Engineer: The target is a DUF5655 domain-containing protein from unclassified Chloroflexota.

Target sequence: MEQLDPVILRITKSQIAFYHRRAFAWAWIPSRYLPRATAPLVLSLSLHRRDPSTRWKEIVEPAAGHFMHHLELFSVDQLDVQLLGWLQEAFILAG

Starting nanobody, numbered sequentially along the chain: DVQLQASGGGSVQAGGSLRLSCVASQNLADFALLGWYRQVPGSQRERVALILGDRALYAGSVEGRFTISRDNAKNSIYLQMNNLKPEDSAVYYCRALSTRDYWGQGTQVTVSS

This is the structural model for those sequences.
Amino acid sequence: MEQLDPVILRITKSQIAFYHRRAFAWAWIPSRYLPRATAPLVLSLSLHRRDPSTRWKEIVEPAAGHFMHHLELFSVDQLDVQLLGWLQEAFILAG
Amino acid sequence: DVQLQASGGGSVQAGGSLRLSCVASQNLADFALLGWYRQVPGSQRERVALILGDRALYAGSVEGRFTISRDNAKNSIYLQMNNLKPEDSAVYYCRALSTRDYWGQGTQVTVSS
Repeated sequence: MEQLDPVILRITKSQIAFYHRRAFAWAWIPSRYLPRATAPLVLSLSLHRRDPSTRWKEIVEPAAGHFMHHLELFSVDQLDVQLLGWLQEAFILAG
Repeated sequence: DVQLQASGGGSVQAGGSLRLSCVASQNLADFALLGWYRQVPGSQRERVALILGDRALYAGSVEGRFTISRDNAKNSIYLQMNNLKPEDSAVYYCRALSTRDYWGQGTQVTVSS
């Protein structure tokens, strides 16, 4: 995220949306939507492919050719180079 | 323009506590990410604790010992550090991120065994 420029942020009480012409990633609070959720945050990002990594909690296709990838965040240690690579891919696809 | 002023560092024995403060020159609600980072000479700056929206995330090495918080009325971000260990010794930097990225000047924490 720190290396993605320009990115426009839209902030509410329950989520942060990341824009490059259109929204491409979200940070949101699962306990407000999923009563059994224990993760403090979920990072969601849109790719035009289903990524094979086992790190994803869930991958859904809300619109044809758009795959929403969900990653549960428990620790800042999870904000690594692999995740930055996925965010960069989503950023490029949004523009 | 945003300015961040970090303070509260010092020397303490292992097992002790310190509270770091960071005062911003504008409203904290304007930022997507607020956080504390630390750096030991010769190493990369590492994430310690972040606030994203109204949720806090911590590095595994400080989970249960450190608490990040904010006070929007005082435009301040805090890091309560309990049960300090020698490996917590570092310069601690506060950060505020919106469309622009702002950092405090750093405050030294030294934990002796």

Analyst: The structures and every change in binding are a computational model's predictions, not measurements.

Engineer: What does A56L in the binder's CDR2 do?

Analyst: It is predicted to destabilize the complex. Ala56 only grazes the target's Pro40, and with leucine the model finds no reliable pose. There may be too little room for a larger side chain. The starting design remains the running best.

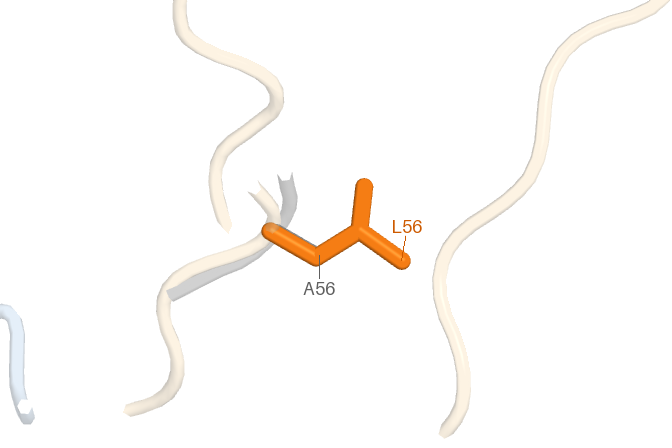
A56L overlaid on the earlier pose, with the old side chain gray, the new one orange and no target residue (blue in these close-ups) near enough to draw. Each close-up shows one of several predicted models, with close polar atoms joined by dashes; the text goes by what most predictions agree on, which may be fewer bonds.

Engineer: And R55A, next door?

Analyst: Predicted affinity increases. Arg55 packs against the target's Ile29 and Leu41 and hydrogen-bonds to its Ser31, but also lies near its positively charged Arg32. Alanine gives up the hydrogen bond, keeps the packing and adds the target's Pro40. Relief from charge repulsion probably outweighs the lost bond. This variant becomes the running best.

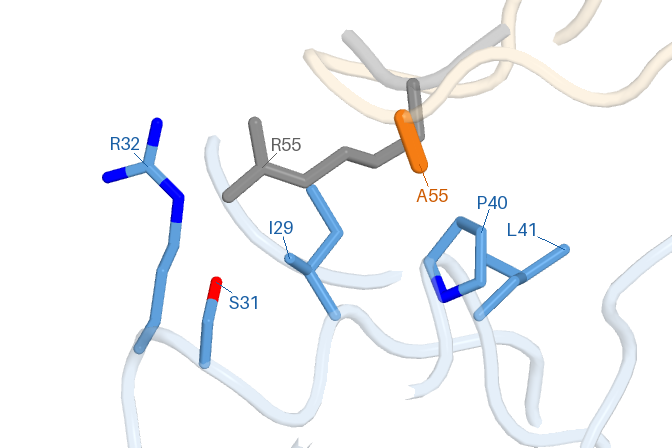
R55A with the target's Ile29, Ser31, Arg32, Pro40 and Leu41.

Engineer: How does Y58M compare with that?

Analyst: Predicted affinity is essentially unchanged. This CDR2 residue hydrogen-bonds through its backbone to the target's Ser75 and Val76, which methionine does equally well, so the ring seems dispensable. The binder's Leu57 trades the target's Leu41 for Ser75. Tyr58 stays.

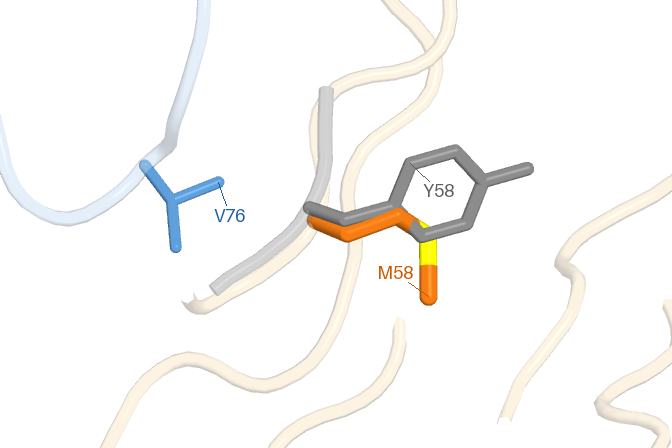
Y58M beside the target's Val76.

Engineer: What about D54Q/A59W, both in CDR2?

Analyst: The pair is predicted to diminish binding sharply, and no dependable pose emerges. Asp54 forms a salt bridge with the target's Arg32, which neutral glutamine cannot make. Ala59 sits at the edge of the target's Ser75, Val76 and Asp77, where tryptophan may not fit. Either mutation could be responsible.

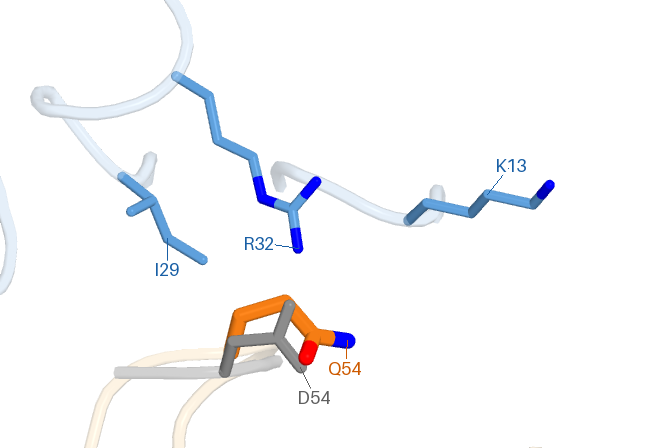
D54Q overlaid on the earlier pose, with the target's Lys13, Ile29 and Arg32.

Engineer: And A59Y alone?

Analyst: Predicted affinity falls steeply, again without a trustworthy pose. Here the binder's Asp54 is intact, so a large aromatic at position 59 is enough to do the damage. It may crowd the target's Ser75 to Asp77, where the neighboring binder backbone docks.

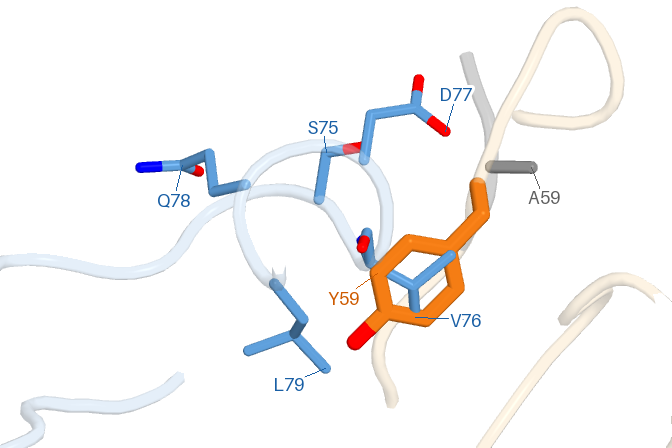
A59Y overlaid on the earlier pose, with the target's Ser75, Val76, Asp77, Gln78 and Leu79.

Engineer: What happens with G53L?

Analyst: It is predicted to stabilize the complex. Gly53 in CDR2 has no lasting contact, whereas leucine packs against the target's Gln15, Ile16, Trp28 and Ile29. It appears to fill a vacant, largely hydrophobic patch, which more than offsets the binder's Leu57 losing touch with the target's Leu41. The running best now carries R55A/G53L.

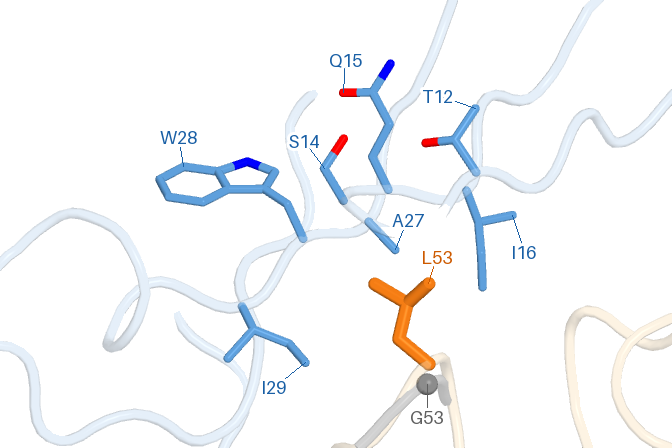
G53L with the target's Thr12, Ser14, Gln15, Ile16, Ala27, Trp28 and Ile29.

Engineer: How about L57E, in the same loop?

Analyst: It is predicted to destabilize the complex severely. Leu57 rests against the target's Pro40, Leu73 and Phe74, and the glutamate variant cannot be placed with confidence. A carboxylate would probably shed water on this nonpolar surface without finding a partner.

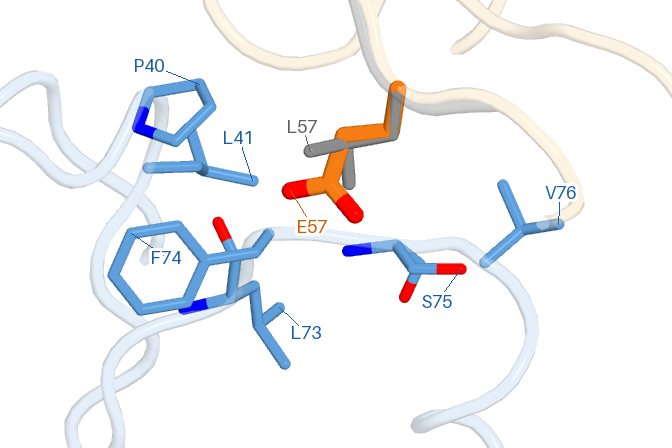
L57E overlaid on the earlier pose, with the target's Pro40, Leu41 and Leu73 to Val76.

Engineer: And A55Y/L57V?

Analyst: Predicted affinity decreases greatly, and the pose becomes uncertain. Tyrosine may overfill the spot where Ala55 meets the target's Ile29, Pro40 and Leu41. Valine is hydrophobic but shorter than Leu57, and may fall short of the target's Leu73 and Phe74. Their effects cannot be separated.

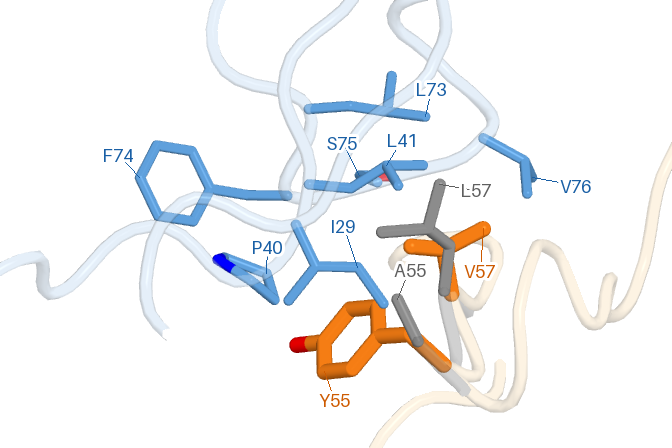
A55Y/L57V with the target's Ile29, Pro40, Leu41 and Leu73 to Val76.

Engineer: What does Y58P/T99V give?

Analyst: This variant is predicted to diminish binding. Pro58 retains the modelled backbone bonds to the target's Ser75 and Val76, while Val99 in CDR3 loses threonine's faint contact with the target's Val7, Ile8 and Leu9. CDR2 also shifts: Leu52 and Ala55 let go of the target's Ile16 and Ile29, while Leu53 and Leu57 gain its Ser14 and Ser75. Proline might strain the loop, but either mutation could contribute.

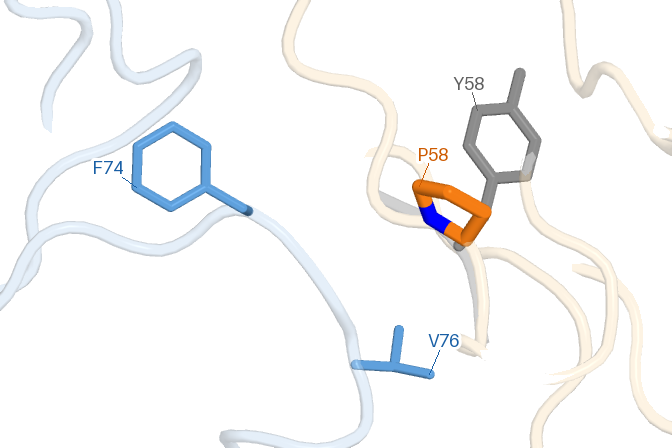
Y58P with the target's Phe74 and Val76.

Engineer: What about F31Y/A32L in CDR1?

Analyst: Predicted affinity decreases. Tyr31 loses phenylalanine's light touch on the target's Ile11. Ala32 packs against the target's Ile11 and Ile16, whereas leucine meets its Leu9, Ile16 and Phe18. The binder's Leu53 gains the target's Ser14, but Leu52 and Ala55 again lose their respective partners, Ile16 and Ile29. Added bulk in CDR1 may unseat CDR2, though neither mutation is isolated.

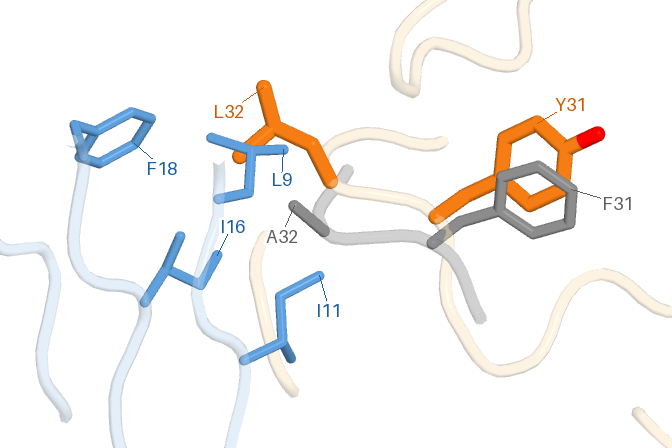
F31Y/A32L with the target's Leu9, Ile11, Ile16 and Phe18.

Engineer: And T99I on its own?

Analyst: It is predicted to destabilize the complex. Thr99 brushes the target's Val7, Ile8 and Leu9, while isoleucine brushes only Val7. The larger hydrophobic group apparently finds nothing to pack into, although such faint contacts explain little.

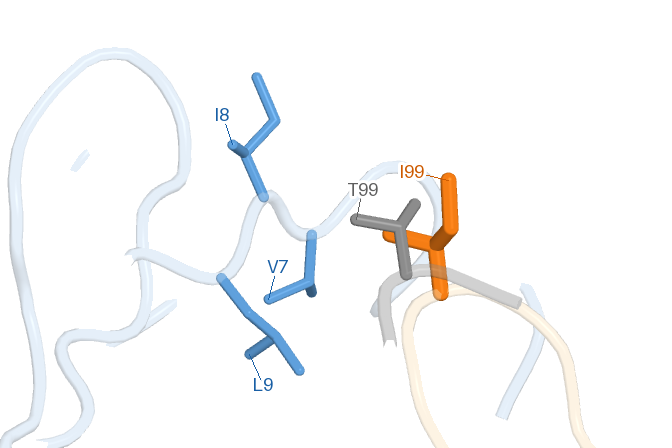
T99I with the target's Val7, Ile8 and Leu9.

Engineer: How does T99D fare?

Analyst: Predicted affinity holds steady. Aspartate stays loosely beside the target's Ile8 and Leu9 and forms no specific bond. The position seems to tolerate a negative charge without profiting from it, and the running best is unchanged.

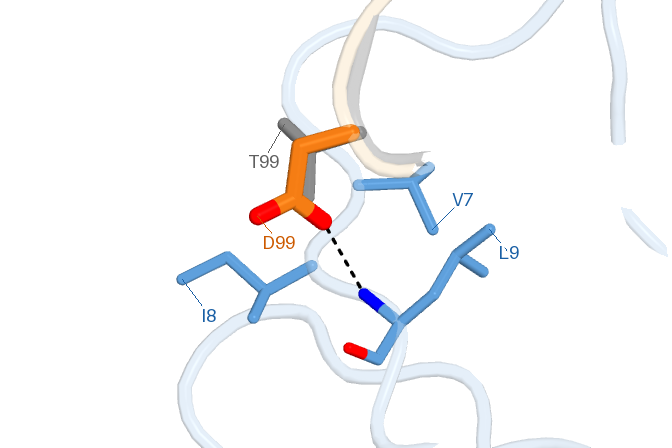
T99D with the target's Val7, Ile8 and Leu9.

Engineer: And A29D/T99N?

Analyst: Together they are predicted to boost binding. Asn99 hydrogen-bonds to the backbone of the target's Leu9, in a strand that threonine only skims. Its amide can donate a hydrogen bond, which a charged aspartate cannot. In CDR1, Asp29 loses alanine's slight contact with the target's Ile11. The new bond is a plausible explanation, but the gain belongs to the pair, and both mutations join the running best.

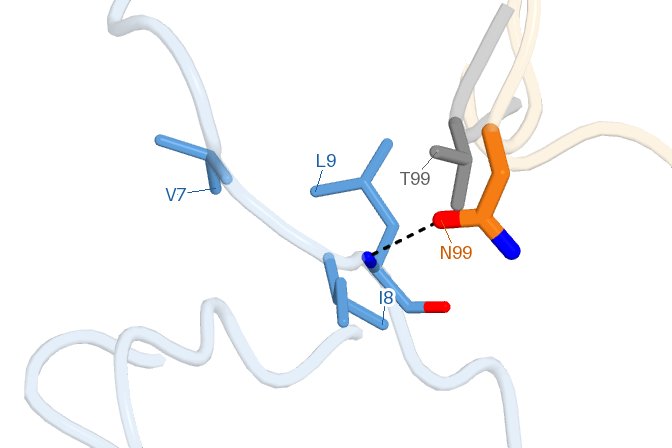
T99N with the target's Val7, Ile8 and Leu9.

Engineer: What does D30Y/Y58D do to that design?

Analyst: It is predicted to diminish binding greatly. Tyr30, like aspartate, scarcely reaches the target's Ile11, and Asp58 keeps the backbone bonds to its Ser75 and Val76. The binder's Leu57 gains the target's Ser75, while Ala55 loses the target's Ile29. These shifts hardly account for so large a drop. A charge beside the target's hydrophobic Val76 may be costly, but Tyr30 could also be to blame.

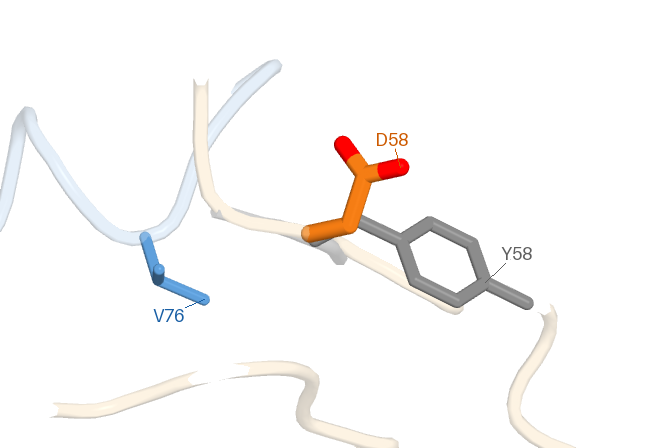
Y58D beside the target's Val76.

Engineer: How about L57S?

Analyst: Predicted affinity drops sharply, with no convincing pose. Serine is small and polar, and would leave the target's Pro40, Leu73 and Phe74 poorly covered. Since it is uncharged, this result and the glutamate one together suggest that leucine's hydrophobic packing is what matters.

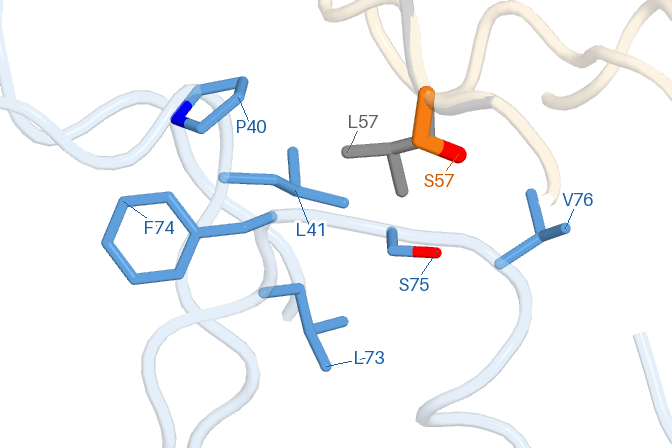
L57S overlaid on the earlier pose, with the target's Pro40, Leu41 and Leu73 to Val76.

Engineer: And D30N?

Analyst: It is predicted to leave binding much as it is. Both side chains only glance off the target's Ile11, so the charge at this CDR1 position appears unimportant. Asp30 stays.

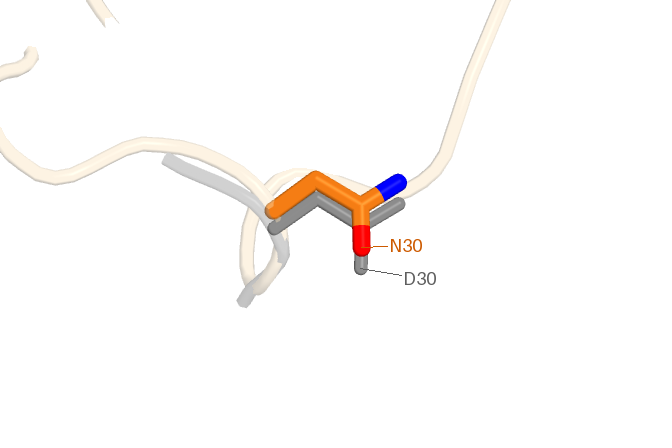
D30N, with no target residue near enough to draw.

Engineer: What about L50Y/R95N?

Analyst: The pair is predicted to destabilize the complex substantially. Leu50 in CDR2 packs against the target's Val76, and tyrosine reaches its Leu79 as well. Arg95 in CDR3 has a salt bridge to the target's Glu2 in the starting design, but no persistent contact in the running best, and asparagine has none either. The contacts don't explain the loss, and neither mutation can be singled out.

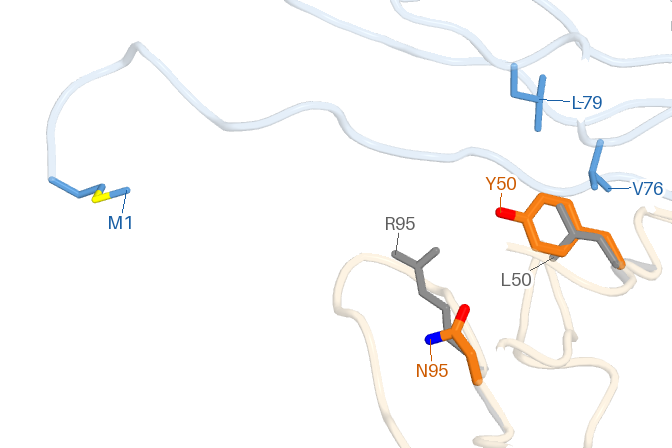
L50Y/R95N with the target's Met1, Val76 and Leu79.

Engineer: And L52I/A59H?

Analyst: Predicted affinity barely moves. Ile52 keeps the target's Leu41 but loses its Ile16. His59 packs against the target's Val76 and hydrogen-bonds to its Asp77, so this position can accept a smaller, polar ring, at least alongside Ile52. The binder's Asn99 gains packing on the target's Leu9 as Leu97 loses it, and Ala55 loses the target's Ile29. Gains and losses may cancel, and neither mutation is kept.

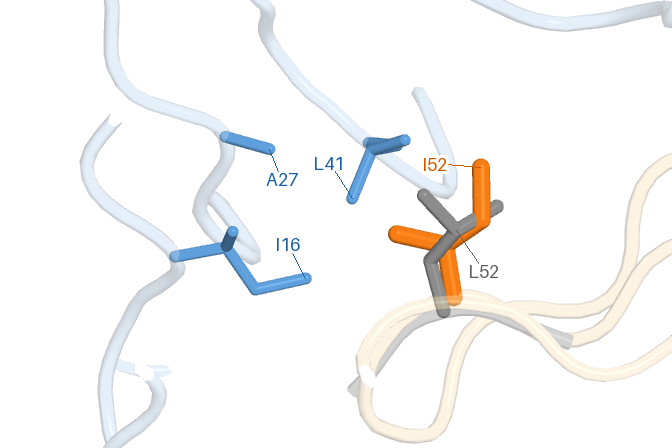
L52I with the target's Ile16, Ala27 and Leu41.

Engineer: What does F31I do?

Analyst: It is predicted to make no real difference. Isoleucine, like phenylalanine, makes only marginal contact with the target's Ile11, so the interface does not seem to need a ring at this CDR1 position. Phe31 stays.

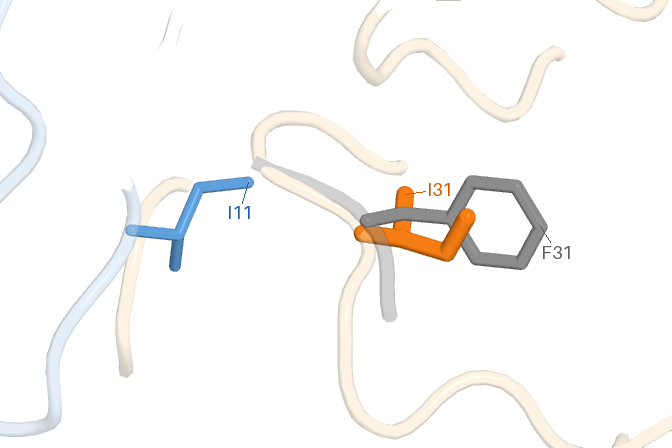
F31I beside the target's Ile11.

Engineer: Which design is best overall?

Analyst: The one carrying A29D/G53L/R55A/T99N. Its predicted affinity is far higher than the starting design's, though the modelled interface is only moderately confident.

Final sequence: DVQLQASGGGSVQAGGSLRLSCVASQNLDDFALLGWYRQVPGSQRERVALILLDAALYAGSVEGRFTISRDNAKNSIYLQMNNLKPEDSAVYYCRALSNRDYWGQGTQVTVSS

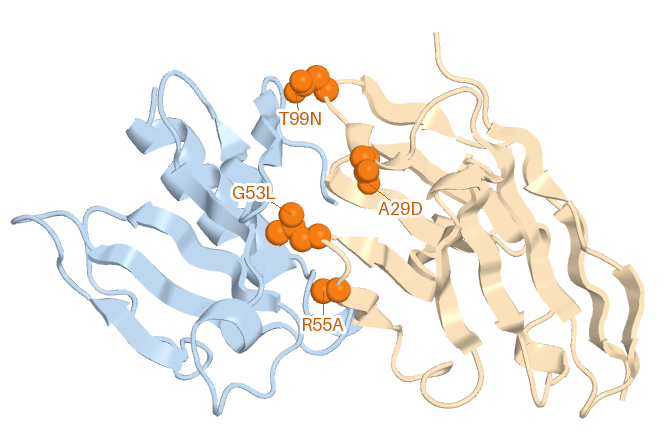
The final complex, with the target pale blue, the binder pale orange and the side chains that differ from the start as orange spheres.

Engineer: So what does this target want from a binder?

Analyst: The predictions favor a closely fitted, hydrophobic CDR2. That means leucine at 57 against the target's Pro40, Leu73 and Phe74, leucine at 53 against its Ile16, Trp28 and Ile29, and a small, neutral residue at 55, near its Arg32. The binder's Ala32 and Leu52 add packing on the target's Ile16, and Leu50 covers the target's Val76.

Polar contacts largely involve backbone. The binder's Tyr58 and Gly60 bond through theirs to the target's Ser75 to Asp77, and methionine also serves at 58. Framework Arg47 bonds to the backbone of the target's Leu79 and forms a salt bridge with its Glu2. In CDR3, Leu97 packs against the target's Leu9 while Asn99, favored together with Asp29, bonds to that residue's backbone. Binder positions 30 and 31 tolerate conservative changes.

The predictions argue against polar or charged residues at binder position 57, arginine at 55, leucine at 56, large aromatics at 59 and isoleucine at 99. Extra bulk at 32, 50 or 55 and proline or aspartate at 58 are also suspect, though each appears only alongside another mutation.